Changing a minibinder against holo-[acyl-carrier-protein] synthase, one design at a time

The target was holo-[acyl-carrier-protein] synthase, and the binder was a 66-residue minibinder.

Target sequence: MLSTGIDIIEIERIKKTINRYGNKFLNRIYSEKEIDYCHSKSNPYPSYAVRFAAKEAYIKYNEGLNGLNFKDIEIRNNQNGKPLLYIKGKKKKCSISLSHSRKNAVAVVIGGKN

Starting binder sequence: MSEEERRMIEELIKEFQELLKKGELDEAKKLLKRRAKDFDEDTAIDIATKVADLDLMVIGFDLLDN

Predicted starting complex, target first:
Amino acid sequence: MLSTGIDIIEIERIKKTINRYGNKFLNRIYSEKEIDYCHSKSNPYPSYAVRFAAKEAYIKYNEGLNGLNFKDIEIRNNQNGKPLLYIKGKKKKCSISLSHSRKNAVAVVIGGKN
Amino acid sequence: MSEEERRMIEELIKEFQELLKKGELDEAKKLLKRRAKDFDEDTAIDIATKVADLDLMVIGFDLLDN
Repeated sequence: MLSTGIDIIEIERIKKTINRYGNKFLNRIYSEKEIDYCHSKSNPYPSYAVRFAAKEAYIKYNEGLNGLNFKDIEIRNNQNGKPLLYIKGKKKKCSISLSHSRKNAVAVVIGGKN
Repeated sequence: MSEEERRMIEELIKEFQELLKKGELDEAKKLLKRRAKDFDEDTAIDIATKVADLDLMVIGFDLLDN
């Protein structure tokens, strides 16, 4: 049986939040690895926004946080740039896909509940 | 934190989740602002983060700035 989660968010909302609260927001929502990855980009905000959407999509897929913090839900990219999902440092079998336009970021999580 | 405080936080998270299910965002915002006086402001942000709602997170961070 497959479960799914999907989320969409405006990149500008994430940008404004990061610009206003800085590290207070970043350190509560994102892992250090995620921050390093996003900051390596000339424009980091789409990368932050898709990761926020991915965490929300995972929460919908997982039917809640179930004791996790937001930064425990971690998106890492493999050598080819494919996004993979890690929960508390362990790679998950569920699949994720990330995309963005100029204004919006979207993420989907698909997998089995087993 | 005490066991009693932990239970109160878990009950509050449920209350936020019910309000958001009903689409009562304004009531959720009022609830967070009201209860932030009962806890330190870092606790209010942790609650908003656990509810996983960006609008509530912004309100929680605003409480720290004020």

Every structure and every outcome below was computed by a prediction model, and none has been tested in the laboratory.

The first design made two swaps in the binder's helix 4: Met57 to Gln and Val58 to Ala. The model could not place the starting binder on the target with any confidence, so there were no reliable contacts to describe for either old residue. The pair made this probably a worse binder, by prediction. The new version could not be placed reliably either, so the contacts offer no explanation. One possible reason is that both swaps gave up greasy surface, glutamine by being polar and alanine by being small. The starting binder remained the best design so far.

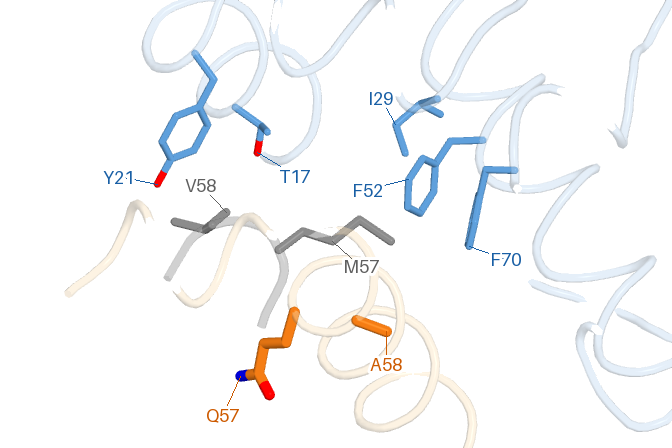
Met57 to Gln and Val58 to Ala, with the old side chains in gray, the new ones in orange, and the target's Thr17, Tyr21, Ile29, Phe52 and Phe70 in blue. Each close-up shows one of several predicted models, with close polar atoms joined by dashes; the text goes by what most predictions agree on, which may be fewer bonds.

The next design again began from the starting binder, with Arg6 to Gln in helix 1 and Thr49 to Leu in helix 3. As before, the old residues had no dependable contacts to report. Binding after these two swaps was predicted to be stronger. The model now gave a usable pose, in which Leu49 lay against the target's Arg28 while Gln6 had no lasting contact with the target. Leucine's greasy side chain may have suited the carbon-rich part of the arginine, though the two swaps were not tested apart. Both were carried forward.

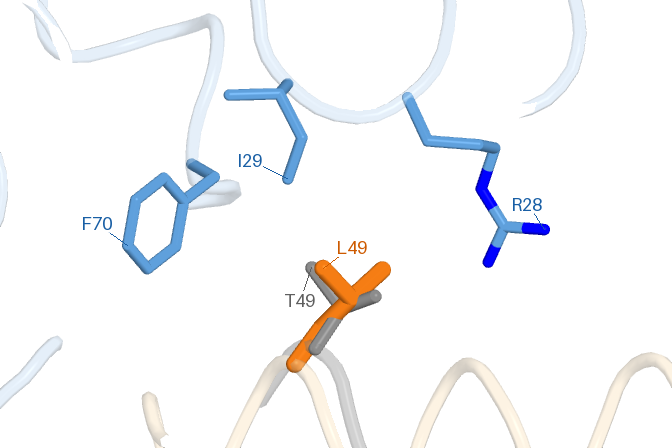
Thr49 to Leu, shown with the target's Arg28, Ile29 and Phe70.

Next came Ala52 to Ser, in the loop before helix 4, and Met57 to Ile, within that helix. Ala52 had rested on the target's Phe70, and Met57 had nestled among the target's Ile29, Phe52 and Phe70. With both swaps, this binder was predicted to grip the target worse. Ser52 made only slight contact with Glu56, Ile59 and Phe70, and Ile57 only grazed Phe25 and Phe52. Serine is more polar than alanine, which may have made it less at home beside a phenylalanine. Neither swap was kept.

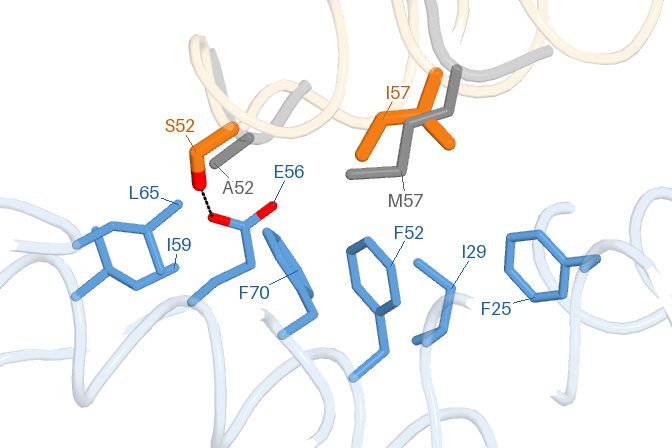
Ala52 to Ser and Met57 to Ile, shown with the target's Phe25, Ile29, Phe52, Glu56 and Phe70.

Another design paired Asp53 to Ser, in the same loop, with Leu54 to Phe, at the start of helix 4. Asp53 had just brushed the target's Glu56, while Leu54 had sat against Arg13, Phe25 and Phe52. For this variant, we'd expect binding to be weaker than that of the best design so far. Phe54 itself met more of the target, touching Ile9, Arg13, Ile14, Thr17 and Phe52, and Ser53 had no steady contact. Around them, though, Leu49 came away from Arg28, Ala52 from Phe70, and Met57 from Ile29, although Met57 did reach Phe25. The larger ring may have cost its neighbors their places. Both swaps were dropped.

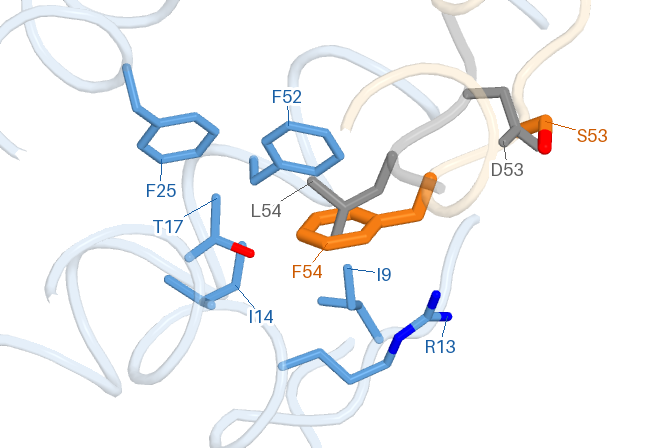
Leu54 to Phe and Asp53 to Ser, shown with the target's Ile9, Arg13, Ile14, Thr17, Phe25 and Phe52.

The following design combined three swaps: Asp42 to Glu in helix 3, and Leu54 to Phe and Met57 to Ile in helix 4. Asp42 had held a salt bridge with the target's Arg28. Leu54 had lain against Arg13, Phe25 and Phe52, and Met57 against Ile29, Phe52 and Phe70. Together, the three made this probably a better binder, by prediction. Glu42 kept the salt bridge. Phe54 now sat among Ile9, Arg13, Ile14, Phe25 and Phe52, Ile57 stayed on Phe52 and Phe70, and Leu49 gained Phe70. The backbone of Val58 lost its hydrogen bond to Tyr21. Isoleucine's different shape may have left room for the ring at 54, but no design isolated that. All three swaps were carried forward.

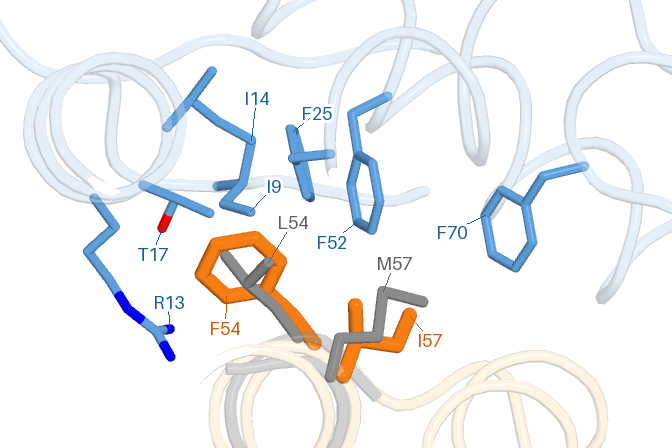
Leu54 to Phe and Met57 to Ile, shown with the target's Ile9, Arg13, Ile14, Phe25, Phe52 and Phe70.

Onto that design went Asp53 to Ser, in the loop, and Asp62 to Glu, in helix 4. Asp53 had made slight contact with the target's Glu56. Asp62 had formed a salt bridge with Arg20 and a hydrogen bond to Tyr21. Binding after these swaps was predicted to be stronger. Ser53 still only skimmed Glu56, and Glu62 kept no more than a light touch on Tyr21. The contacts don't explain the gain, since the clearest change was a lost salt bridge. Removing the negative charge of Asp53 from beside Glu56 may have helped. Both swaps were carried forward.

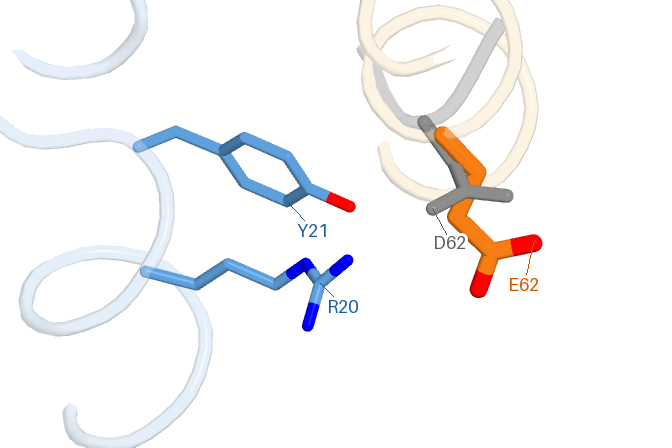
Asp62 to Glu, shown with the target's Arg20 and Tyr21.

Two more helix 4 positions were then changed, with Asp55 to Asn and Val58 to Thr. Asp55 had formed a salt bridge with the target's Arg13, and Val58 had lightly met Thr17 and Tyr21. With these swaps, this binder was predicted to grip the target worse. Asn55 held Arg13 by a hydrogen bond alone, and Thr58 kept only a faint contact with Thr17. Elsewhere, Asp65 gained a hydrogen bond to Tyr21. Asparagine is close to aspartate in size but has no charge, so a weaker hold on the positive Arg13 is a likely part of the reason. The best design so far stayed as it was.

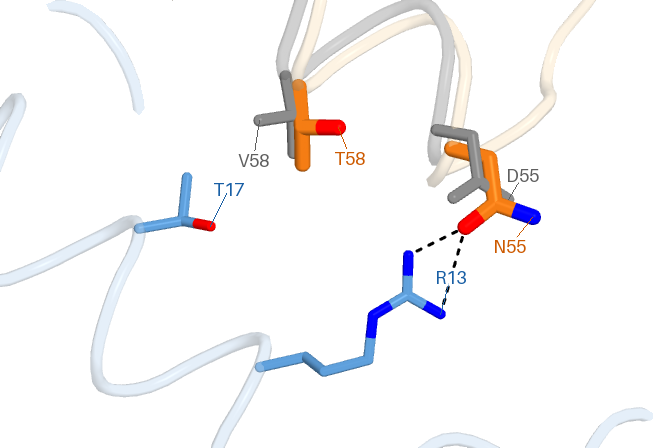
Asp55 to Asn and Val58 to Thr, shown with the target's Arg13 and Thr17.

The next design had Glu15 to Gln in helix 1, Glu42 to Asp in helix 3, and Asp65 to Ser in the loop after helix 4. Glu15 had no steady contact with the target. Glu42 had held its salt bridge with Arg28, while Asp65 had paired with Arg20 and rested on Tyr21. For this variant, we'd expect binding to be on par with that of the best design so far. Gln15 still met nothing, Asp42 only grazed Arg28, and Ser65 only grazed Tyr21. The contacts don't show why two weakened salt bridges cost so little, though such pairs at a wet surface often add little. None of the three swaps was kept.

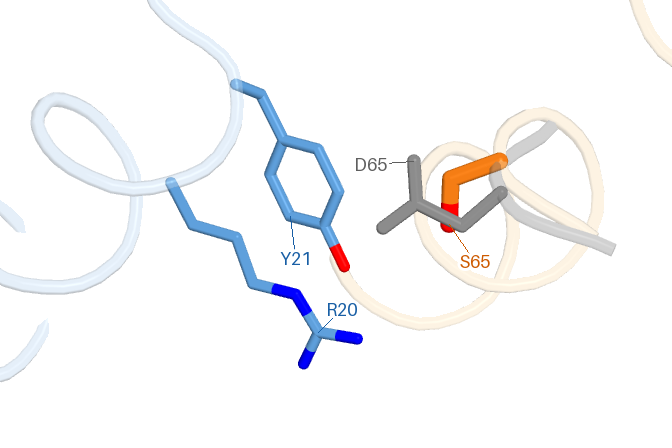
Asp65 to Ser, shown with the target's Arg20 and Tyr21.

Lys50 to Tyr, in helix 3, was then joined with Phe61 to Lys, in helix 4. Lys50 had lightly touched the target's Leu65. Phe61 had been buried among Tyr21, Lys24, Phe25 and Arg28. The two swaps made this probably a much worse binder, by prediction, and the model no longer found a pose it trusted. Lysine would bring a positive charge close to Lys24 and Arg28 where a greasy ring had been, which may be much of the trouble, although Lys50 to Tyr could have contributed. Both swaps were dropped.

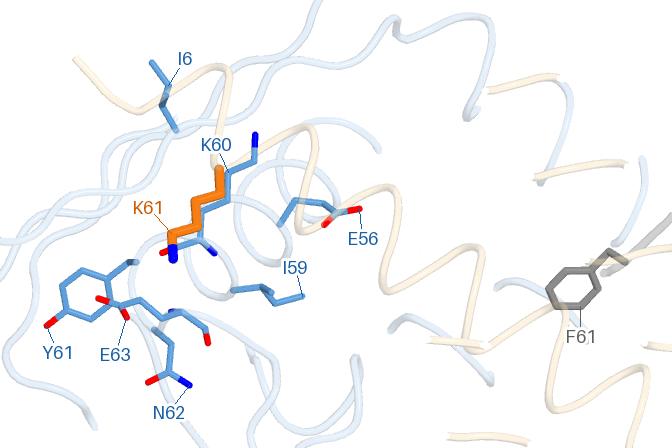
Phe61 to Lys, with the variant laid onto the earlier design's pose and the target's Ile6, Glu56, Ile59, Lys60 and Tyr61 drawn.

The next design swapped Ile45 to Met in helix 3 and Phe61 to Trp in helix 4. Ile45 had made slight contact with the target's Arg28, and Phe61 had its place among Tyr21, Lys24, Phe25 and Arg28. Binding after these swaps was predicted to be much weaker. Again there was no trustworthy pose, so no new contacts can be described. Tryptophan is aromatic too, but larger, and may not have fitted the space that phenylalanine filled. The best design so far was unchanged.

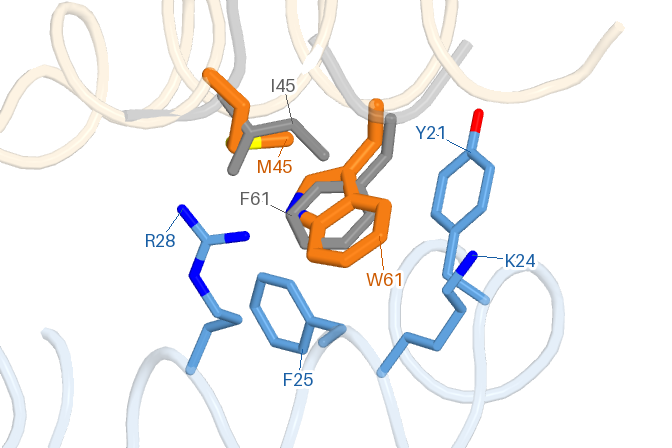
Phe61 to Trp and Ile45 to Met, shown with the target's Tyr21, Lys24, Phe25 and Arg28.

Two helix 3 swaps followed: Asp46 to Asn and Leu49 to Lys. Asp46 had formed a salt bridge with the target's Arg28, and Leu49 had sat against Arg28 and Phe70. With both swaps, this binder was predicted to grip the target much worse, and its placement became unreliable. Asparagine takes away a negative charge near Arg28 and lysine adds a positive one, so repulsion is a likely reason, though the two effects can't be separated. Neither swap was kept.

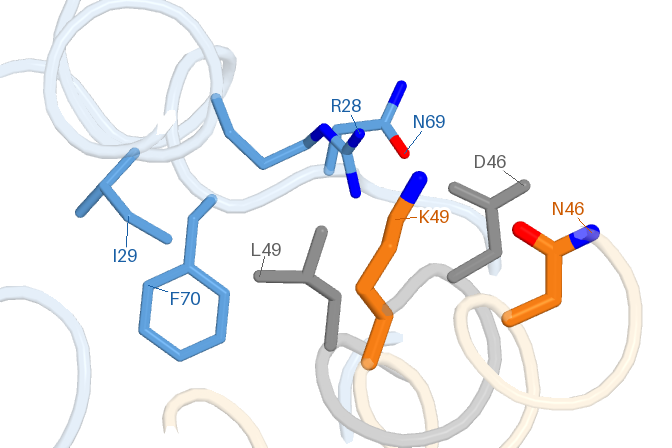
Leu49 to Lys and Asp46 to Asn, shown with the target's Arg28, Ile29, Asn69 and Phe70.

Lys50 to His, in helix 3, came together with Glu62 to Asn, in helix 4. Lys50 had brushed the target's Leu65, and Glu62 had brushed Tyr21. For this variant, we'd expect binding to be much weaker than that of the best design so far. Locally the contacts looked fuller: His50 settled on Leu65, the backbone of Asn62 made a hydrogen bond to Tyr21, and Ile45 reached Arg28. Yet Ala52 and Ile57 both lost Phe70. That loss of greasy contact may be part of the reason, but it hardly accounts for so large a drop. Both swaps were dropped.

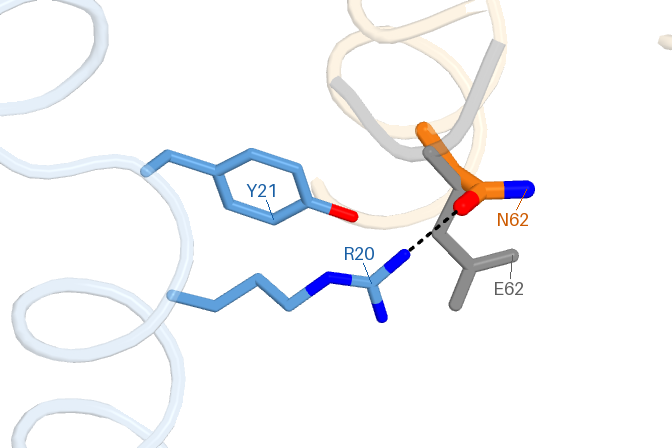
Glu62 to Asn, shown with the target's Arg20 and Tyr21.

Another design made three swaps: Asp46 to Glu and Leu49 to Gln in helix 3, and Asp55 to Tyr in helix 4. Asp46 had paired with the target's Arg28, Leu49 had lain on Arg28 and Phe70, and Asp55 had paired with Arg13. Together they made this probably a much worse binder, by prediction, with no dependable pose. Tyrosine has no charge to offer Arg13, and glutamine is more polar than the leucine it replaced, so either could have hurt. The best design so far stayed in place.

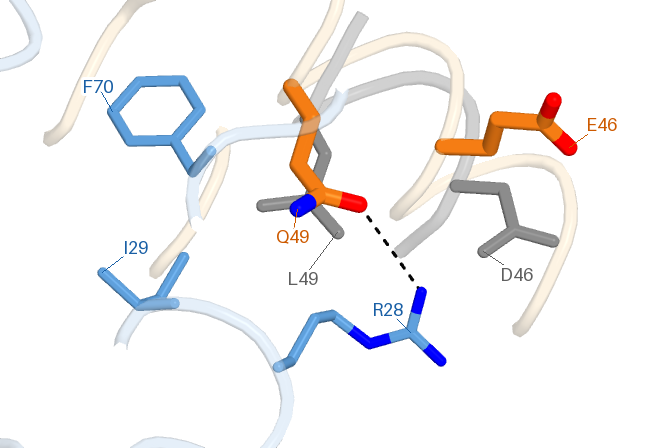
Leu49 to Gln and Asp46 to Glu, shown with the target's Arg28, Ile29 and Phe70.

The next design carried Glu41 to Asp in helix 3 and Ile59 to Ser in helix 4. Neither old residue had a steady contact with the target. Binding after these swaps was predicted to be stronger. Asp41 and Ser59 met nothing on the target either, while Asp65 gained a hydrogen bond to Tyr21. That one new bond is the only visible clue, and the contacts don't show how the swaps led to it. Both were carried forward.

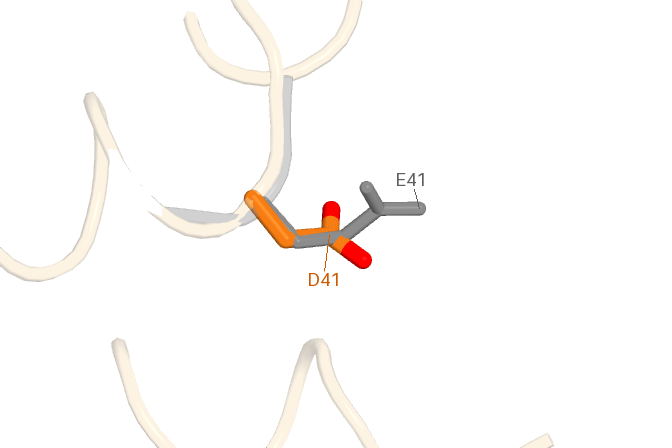
Glu41 to Asp, a position with no target residue close enough to be drawn.

Two neighbors in helix 4 were changed next, with Phe61 to Ala and Glu62 to Phe. Phe61 had been surrounded by the target's Tyr21, Lys24, Phe25 and Arg28, and Glu62 had touched Tyr21 lightly. With these swaps, this binder was predicted to grip the target much worse, and the model lost confidence in its placement. Alanine is far too small to replace the ring's contacts, which is a likely reason, though Phe62 may have added to the harm. Neither swap was kept.

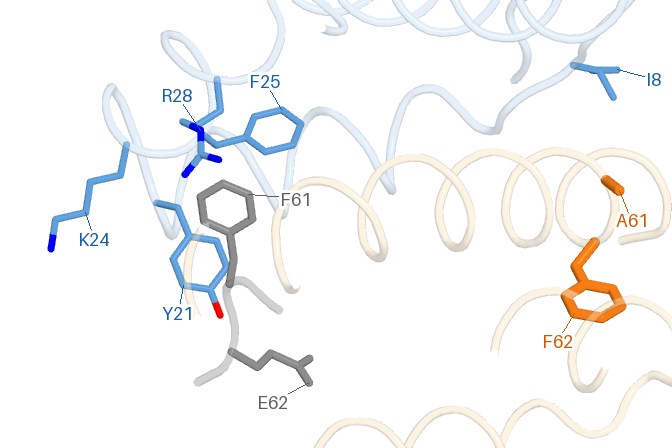
Phe61 to Ala and Glu62 to Phe, with the variant laid onto the earlier design's pose and the target's Tyr21, Lys24, Phe25 and Arg28 drawn.

Three swaps away from the interface followed: Glu18 to Ala in helix 1, Lys37 to Tyr in helix 2, and Ala48 to Gly in helix 3. None of the old residues had a steady contact with the target. For this variant, we'd expect binding to be weaker than that of the best design so far. The new residues met nothing either, so contacts can't explain the drop. Glycine tends to loosen helices, which may have mattered at position 48. All three swaps were dropped.

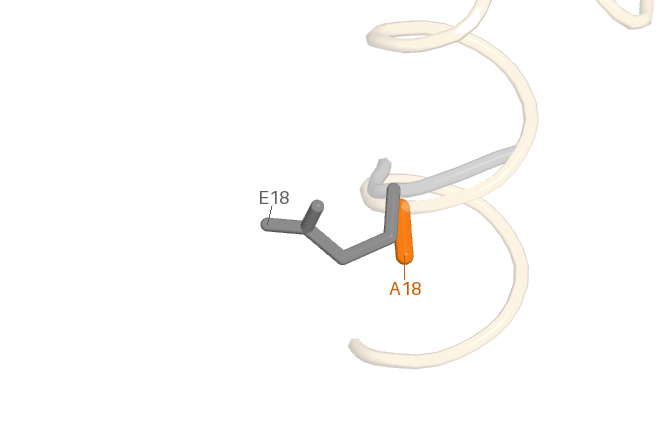
Glu18 to Ala, a position with no target residue close enough to be drawn.

Then came Arg35 to Glu in helix 2, with Thr43 to Asp and Asp46 to Val in helix 3. Arg35 and Thr43 had no steady contact with the target, while Asp46 held its salt bridge with Arg28. The three swaps made this probably a much worse binder, by prediction. Glu35 and Asp43 still met nothing, and Val46 only skimmed Arg28. Valine can't form a salt bridge, so that loss is a likely reason, though the other two swaps may have played a part. None was kept.

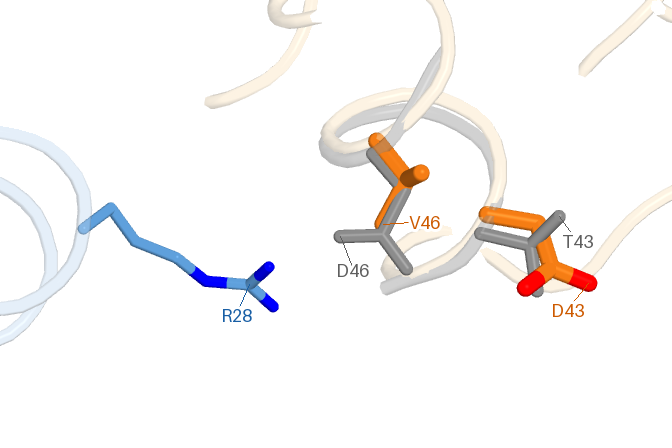
Asp46 to Val and Thr43 to Asp, shown with the target's Arg28.

That was the last design. The overall best was the one that added Glu41 to Asp and Ile59 to Ser to the swaps already carried forward. It was predicted to bind far better than the starting binder, and the model placed it with confidence.

Final binder sequence: MSEEEQRMIEELIKEFQELLKKGELDEAKKLLKRRAKDFDDETAIDIALKVASFDLIVSGFELLDN

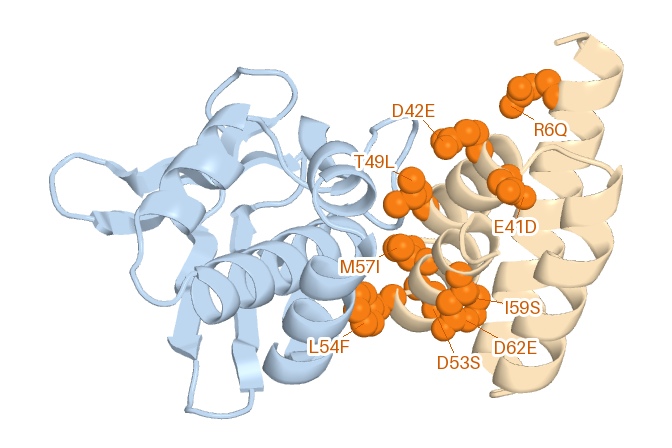
The whole final complex, with the target in pale blue, the binder in pale orange, and the side chains that differ from the starting binder as orange spheres.

What the predictions favor is a greasy core framed by acidic side chains. At the center, Phe61 sat among the target's Tyr21, Lys24, Phe25 and Arg28. Lysine, tryptophan and alanine there all came with large predicted losses, each beside another swap, so phenylalanine looks like the safe choice. Phe54 filled the area around Ile9, Arg13, Ile14, Phe25 and Phe52, but its neighbors mattered: it came with a loss while Met57 was in place and with a gain alongside Ile57 and Glu42. Position 49 favored leucine, against Arg28 and Phe70, over lysine or glutamine. Small Ala52 and greasy Ile57 completed the contact with Phe70.

Around that core, the target's arginines called for negative charge. Asp46 faced Arg28, and every replacement tried came in a much weaker design, even glutamate, though never alone. Asp55 suited Arg13 better than asparagine or tyrosine appeared to. Position 42 was more forgiving, since aspartate and glutamate could both pair with Arg28, and Asp65, near Arg20 and Tyr21, was swapped to serine in a design predicted to bind about equally well.

The predictions advise against putting positive charge near Arg28, polar side chains in the greasy core, or a side chain much larger or smaller than phenylalanine at position 61. They also advise care with residues that never touch the target, since swaps there came with both gains and losses that the contacts could not explain.